# A nanobody against a mixed surface on a UspA domain

How does a binder hold on to a surface where acidic, basic and greasy side chains sit side by side? That is the problem posed by this site on a UspA domain-containing protein from unclassified Acidobacteriota. A charge that suits one patch may be repelled by the next, and a hydrophobic group has to find cover among polar neighbors.

The target sequence, possibly one domain of a larger protein: MKKAPKKILVSLKQASDAGELINLARHVAAPGARITALHVVEVPAATPLGAEDRALDAPAEAVERAVKKLARKHRGVKIAVRLLRARHAGKAIADELKEGKFDLAVMSYHHKRSLAELLLGTTASYLAKHAPCRLLMSVPPRR

The starting binder, a 113-residue nanobody: EVQLVESGGGVVQPGGSLRLSCVASRITLSSLDPAWYRQTPGNQRDWLATITRTGKATYADSVKGRFTVSRDNAKNTVYLQMNSLRPEDTALYYCRDVRSIYWGQGTLVTVSS

Computed backbone of the complex, before any changes:
């Protein structure tokens, strides 16, 4: 029998996903579980990984603010935020899941596809193949 | 959160040398890839040098040959040795892991006669 997860990573692509995905994580979490909301700033190959770039970093700060607000609202659950710069979001998330020994990863998967997503795959496609733990995908209805 | 704290800035004459220090707090340096940056008023921070956890150092063209980055994992400290300093090296200097988005207070270097 599988236990309810005690260590959950919520992958946030944007601040607006935080409420839904953190609530989903809270609903499946074991009592006393820890939720880590991870946002990866994907830095293009042409930009040095450590270079300051407000256009890349400002959305991460918005995610951080949104998660901190939710953490204060839900004081009965340990919710932390982690921001990380990387070349490849999927690989960075998989590495964090392995290193942190997470029981569950939670993320959103959007229906709309671009040609680039179709040819290159997505973060969700990478994690479906490489996540070292169970993956829960929220798939919003089409509009 | 800030993981690295800069120090060692000061006033130095052109042609002089200065060594900056960057101390890791509550985290082991061996798990980080620290980098040095500098900022003048009104500009973004410019990358200067990175030293990976395996000890590989890389440099921006503007400082190559004059600046040397090094690490001492036993002291949890990264160093930036700055030689042949010029007035245009006057800036606020920062140290940060390349994967972090957080900045410390920086340490001021002034190159002036």
């Amino acid at each position: 029998m599988k236990k309810a997860p005690k260590k959950i990573l919520v992958s946030l692509k944007q601040a607006s996903d935080a409420g839904e995905l953190i609530n989903l994580a809270r609903h499946v979490a074991a009592p006393g579980a820890r939720i880590t909301a991870l946002h990866v700033v994907e830095v293009p190959a042409a930009t040095p990984l450590g270079a300051e770039d407000r256009a890349l970093d400002a959305p991460a700060e918005a995610v951080e603010r949104a998660v901190k607000k939710l953490a204060r609202k839900h004081r009965g659950v340990k919710i932390a935020v982690r921001l990380l710069r990387a070349r490849h979001a999927g690989k960075a998330i998989a590495d964090e899941l392995k290193e942190g020994k997470f029981d569950l990863a939670v993320m959103s998967y959007h229906h709309k596809r671009s040609l680039a997503e179709l040819l290159l795959g997505t973060t969700a496609s990478y994690l479906a193949k490489h996540a070292p733990c169970r993956l829960l995908m929220s798939v919003p209805p089409r509009r | 959160e800030v993981q690295l704290v800069e120090s060692g800035g000061g006033v130095v004459q052109p042609g002089g040398s200065l060594r900056l220090s960057c101390v890791a707090s509550r985290i082991t340096l061996s798990s980080l890839d620290p980098a040095w940056y500098r900022q003048t008023p009104g500009n973004q921070r410019d990358w200067l040098a990175t030293i990976t956890r395996t000890g590989k150092a890389t440099y921006a063209d503007s400082v190559k040959g004059r600046f040397t980055v090094s690490r001492d994992n036993a002291k949890n400290t990264v160093y930036l040795q700055m030689n042949s300093l010029r007035p245009e090296d006057t800036a606020l200097y920062y140290c940060r892991d390349v994967r972090s988005i957080y900045w410390g207070q920086g340490t001021l270097v002034t190159v002036s006669s």

Residues are numbered sequentially along each chain, not by an antibody numbering scheme. The target's site combines a helix (D57, A60, E61, E64), a strand (R82, L83, L84, R85) and a loop (P48 to E52).

All structures and outcomes here are computed, not measured, so each effect on binding is a structure prediction model's presumably reasonable guess. Each candidate carries mutations in the binder and is compared with the template, the best design so far. The first template is the starting nanobody, which the model cannot place on the target with confidence.

## The CDR3 loop

R96Y+R99D ranks worse than the template. It replaces two CDR3 arginines with an aromatic ring and an acid, making the loop much less positive. Neither version has a reliable position on the target, so there are no contacts to explain the difference.

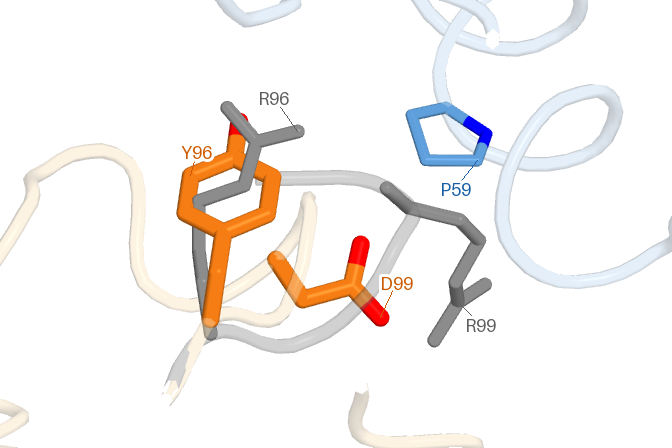
R96Y+R99D near target P59, with the old binder laid onto the new pose, old side chains in gray, new ones in orange and target residues in blue. The close-ups each come from a single predicted structure, whose polar contacts are dashed; the description keeps to bonds found in a majority of the models.

I101E+Y102T comes out behind in the prediction. Two large hydrophobic side chains at the end of CDR3 give way to an acid and a small alcohol. That may leave less surface worth burying, but the binding mode is still uncertain.

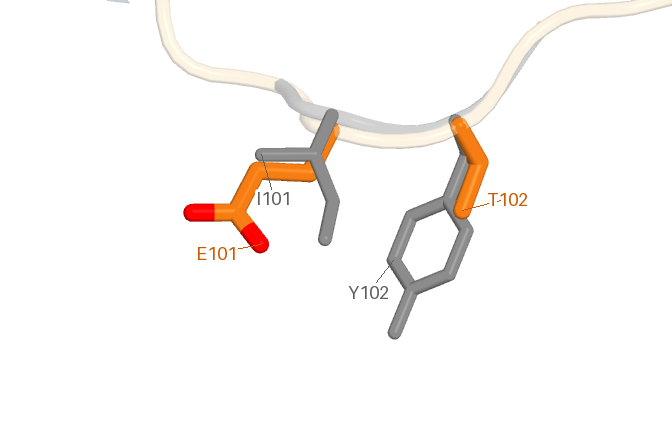
I101E+Y102T, with the old binder laid onto the new pose and no target residue close enough to draw.

With R96Q+I101L, predicted affinity is lower. Glutamine removes a charge while staying polar, and leucine merely moves isoleucine's branch point. The model again fails to settle on a complex, so neither mutation can be singled out.

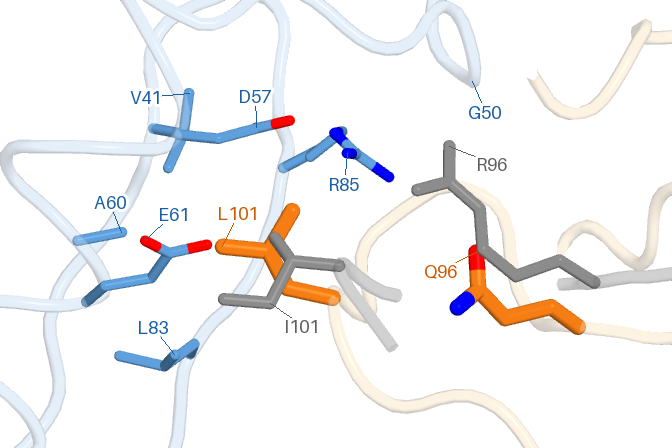
R96Q+I101L with target V41, G50, D57, A60, E61, L83 and R85.

V98S+R99K also ranks worse. Serine makes position 98 small and polar, while lysine preserves the positive charge at 99. No dependable interface emerges to show why.

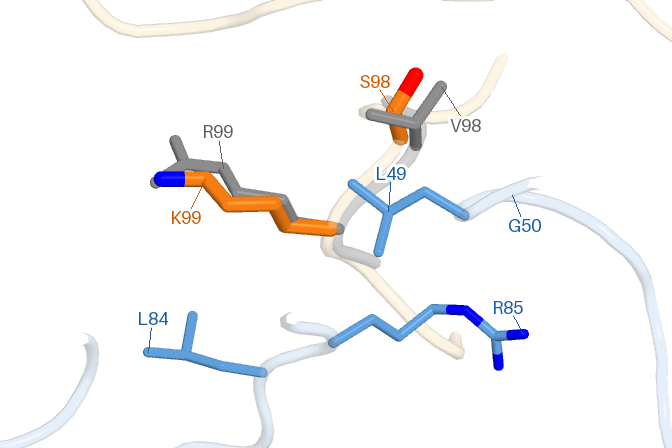
V98S+R99K with target L49, G50, L84 and R85.

The prediction puts R99K+S100G behind the template. The same lysine now sits beside a glycine, which should loosen the loop, and the nanobody's placement remains unresolved. The starting sequence stays as the template.

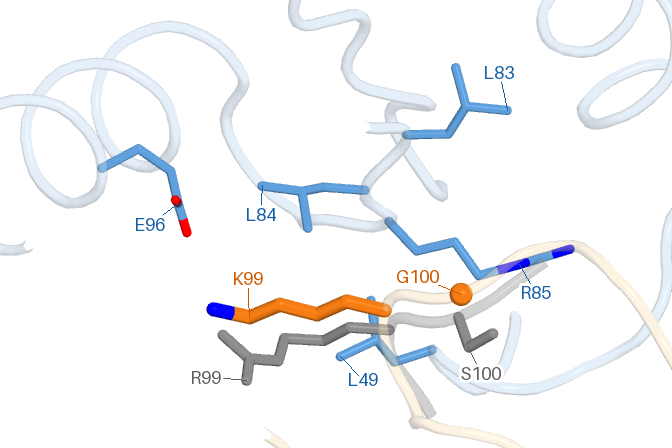
R99K+S100G with target L49, L83, L84, R85 and E96.

R99H+Y102G comes out far ahead in the prediction and becomes the template. A well-defined complex now appears. The binder's H99 rests against target L84 and R85 and hydrogen bonds to the backbone of R85, while its G102 makes no lasting contact. Binder V98 and S100 also hydrogen bond to R85 through their backbones, and I101 nestles against target D57, A60, E61 and L83.

A compact, mostly neutral histidine plausibly suits the neighborhood of R85 better than another arginine does. Losing the tyrosine could also give the loop room to settle. This candidate alone cannot divide the credit.

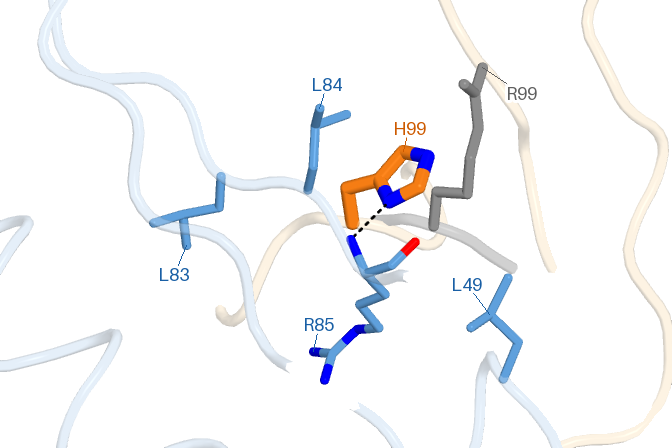
R99H with target L49, L83, L84 and R85.

## CDR3 along the target's strand and helix

H99N+S100D is predicted to destabilize the complex severely. The template uses both positions to hold target R85, and the candidate has no trustworthy pose at all. Asparagine can form hydrogen bonds but lacks histidine's ring for packing. An aspartate near an arginine looks attractive on paper, yet any such attraction fails to rescue the pair.

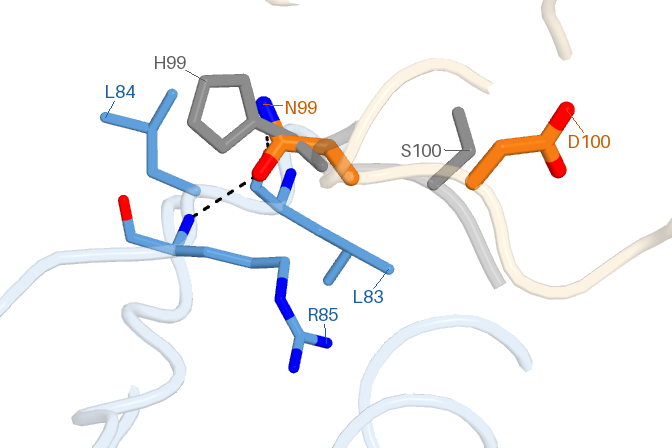
H99N+S100D with target L83, L84 and R85.

R96G+I101V ranks far worse. In the template, binder R96 lies close to the like charge of target R85, and I101 fits between the target's helix and L83. Glycine removes that repulsion, but the defined binding mode disappears. Valine may be too short to fill the space, or glycine may leave the base of CDR3 too flexible.

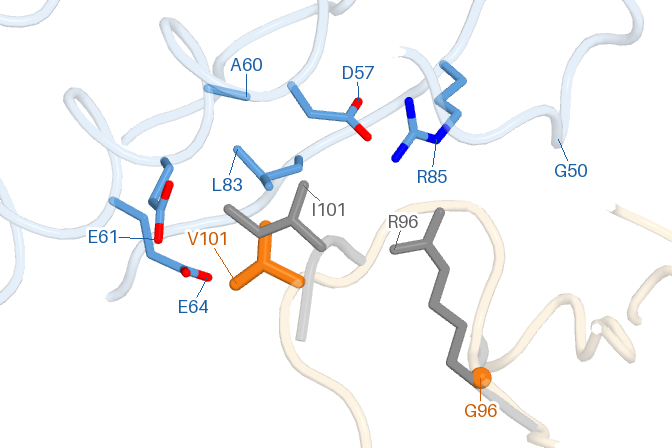
R96G+I101V laid onto the template's pose, with target G50, D57, A60, E61, E64, L83 and R85.

For R96A+H99R, predicted affinity is much lower, and the model can no longer place the binder. Alanine takes one positive charge away from target R85, but the restored arginine at 99 puts another where histidine had packed and hydrogen bonded. Repulsion there is a reasonable suspect, as is the loss of a long side chain at 96.

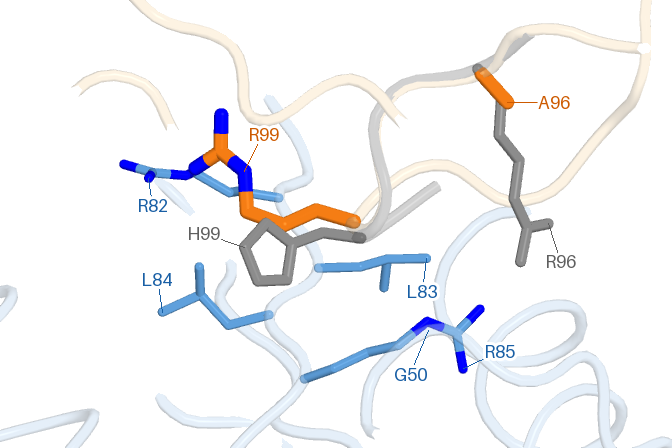
R96A+H99R laid onto the template's pose, with target G50, R82, L83, L84 and R85.

V98I+I101L comes out ahead in the prediction, and both mutations carry forward. Binder V98 touched G50 in the target's loop. Isoleucine, one carbon larger, reaches L49 as well and keeps the backbone hydrogen bond to target R85. Binder L101 meets the same four residues as I101 did, while S100 loses its backbone bond to R85.

The added hydrophobic contact is a plausible source of the gain, although leucine may also fit its space better.

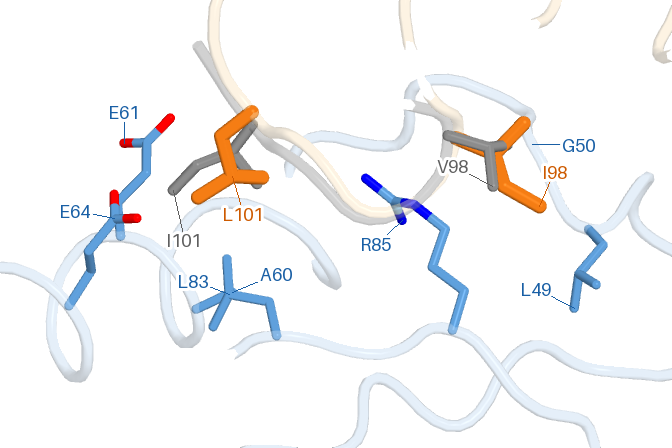
V98I+I101L with target L49, G50, A60, E61, E64, L83 and R85.

H99Q+S100D falls far behind in the prediction, with no credible pose left. Binder S100 only grazes target R85 in this template, whereas H99 still packs and hydrogen bonds along the strand. That suggests a flexible amide is a poor substitute for the ring. However, both amides at 99 come paired with S100D, so the aspartate could be responsible.

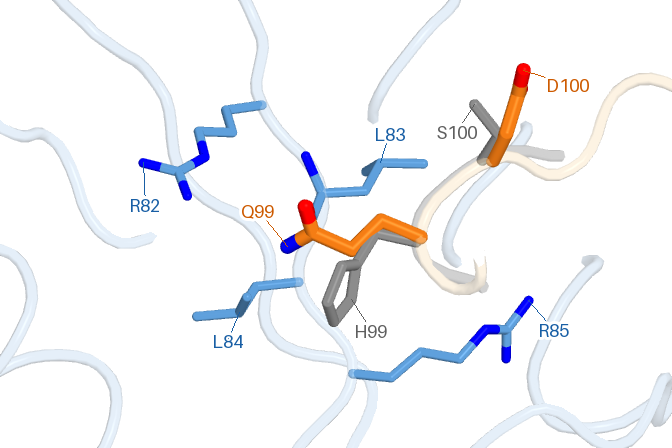
H99Q+S100D laid onto the template's pose, with target R82, L83, L84 and R85.

I98D+L101R is predicted to destabilize the complex greatly, and its geometry becomes uncertain. Both positions had supplied hydrophobic packing, 98 against target L49 and G50, and 101 against D57, A60, E61 and L83. The helix's acids might seem to invite an arginine, but A60 and L83 offer a nonpolar surface. Stripping water from charged groups at these positions probably costs more than it returns.

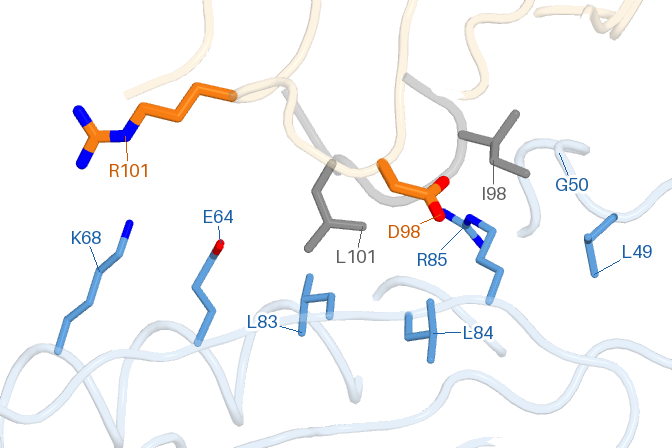
I98D+L101R laid onto the template's pose, with target L49, G50, E64, K68, L83, L84 and R85.

I98R+H99L ranks much worse and likewise leaves the binder without a settled position. Arginine brings a charge to the spot beside target L49 and close to R85. Leucine at 99 could still lean on target L84, but its side chain cannot hydrogen bond. Either mismatch might be enough.

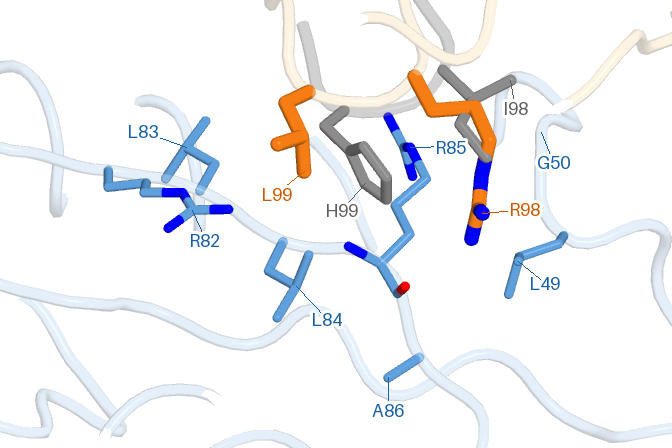
I98R+H99L laid onto the template's pose, with target L49, G50, R82, L83, L84, R85 and A86.

## CDR1, CDR2 and the ends of CDR3

With L29V+R96K, predicted affinity is higher, and this candidate becomes the template. Binder position 29, in CDR1, has no persistent target contact before or after. At 96, lysine no longer makes arginine's close approach to target R85. It may ease the repulsion while keeping a long, charged side chain that glycine and alanine cannot supply, though an indirect effect of L29V is possible.

The gain comes despite two apparent costs. Binder I98 loses its backbone hydrogen bond to target R85, and binder R53 now sits near the like-charged target R82.

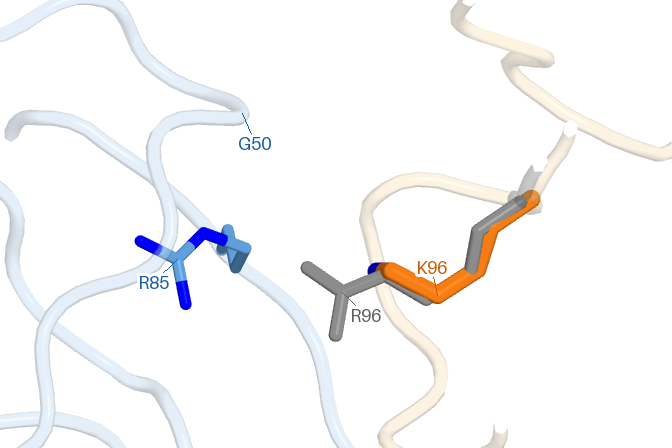
R96K with target G50 and R85.

T28A+T52F leaves the prediction essentially unchanged, so the template stays. Binder position 28 makes no steady target contact as either threonine or alanine. In CDR2, phenylalanine at 52 reaches target L49, which threonine did not. The contacts do not explain why this extra packing brings no net benefit.

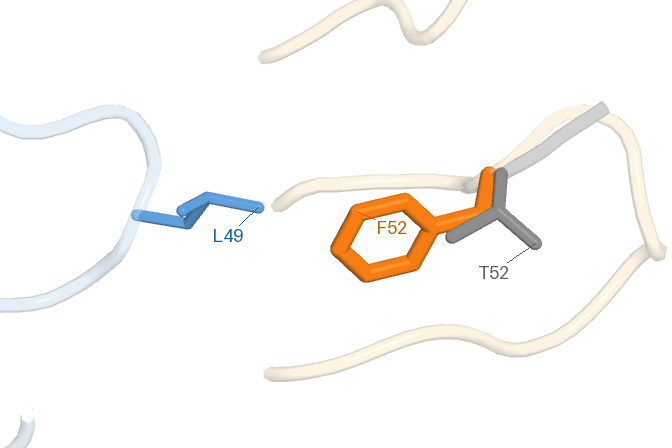
T52F with target L49.

T28A+G102Y comes out far behind in the prediction. Binder A28 again stays clear of the target. The restored tyrosine packs against target E64 and hydrogen bonds to it, where glycine had no steady contact, so the contacts alone would suggest a gain.

Because T28A also appears in the previous, neutral candidate, suspicion falls on the tyrosine. Its bulk may crowd the helix, or CDR3 may need a backbone shape that glycine adopts more easily.

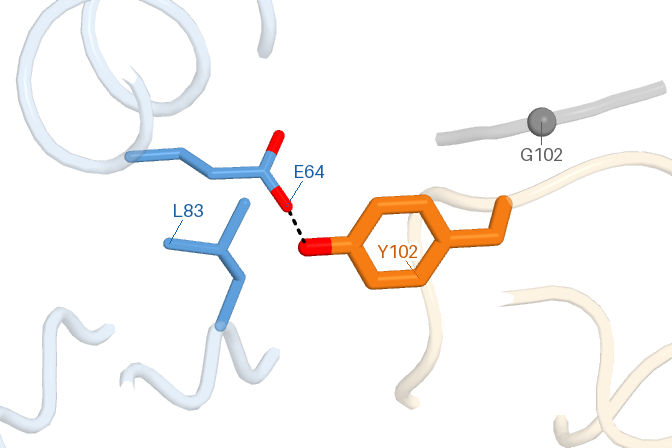
G102Y with target E64 and L83.

## The whole interface

The best design overall carries L29V+R96K+V98I+R99H+I101L+Y102G. It ranks far better than the starting nanobody, and its interface is predicted with confidence.

Its sequence: EVQLVESGGGVVQPGGSLRLSCVASRITVSSLDPAWYRQTPGNQRDWLATITRTGKATYADSVKGRFTVSRDNAKNTVYLQMNSLRPEDTALYYCKDIHSLGWGQGTLVTVSS

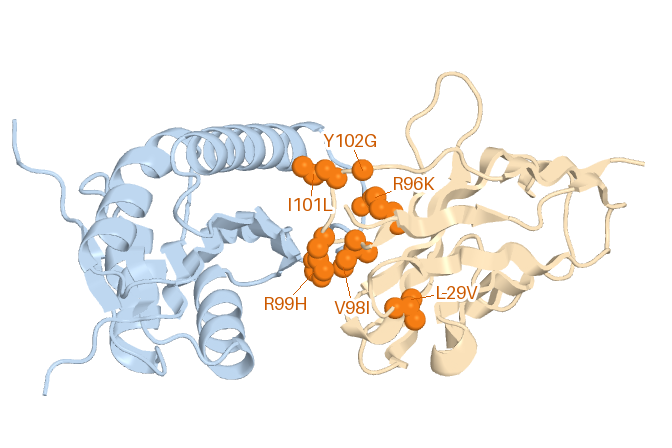
The final complex, with the target in pale blue, the binder in pale orange and side chains that differ from the start as orange spheres.

## What this target wants from a binder

The predictions favor a CDR3 that touches all three parts of the site. Binder position 98 suits an aliphatic side chain such as isoleucine, long enough to reach target L49 and G50. Position 99 suits histidine, which packs against target L84 and R85 and hydrogen bonds to the strand's backbone. Position 101 suits leucine or isoleucine, lying between target L83 and the helix residues D57, A60 and E61. Behind these contacts, the best design has lysine at 96 and glycine at 102.

The nanobody's framework holds the target's loop. Binder Y37 packs against target G50 and hydrogen bonds to its backbone, and W47 covers P48 and G50. Binder R45 forms a salt bridge with target E52, which also rests against binder W103. These framework positions are never mutated here, so their importance is inferred from the modelled structure.

The predictions argue against charges at 98 and 101, arginine at 99, aspartate at 100, very small residues at 96 and tyrosine at 102. Each warning comes from paired mutations and carries that uncertainty. Overall, the model favors well-fitted, mostly uncharged side chains at the center of this charged site, and it does not reliably reward an extra contact at the edge.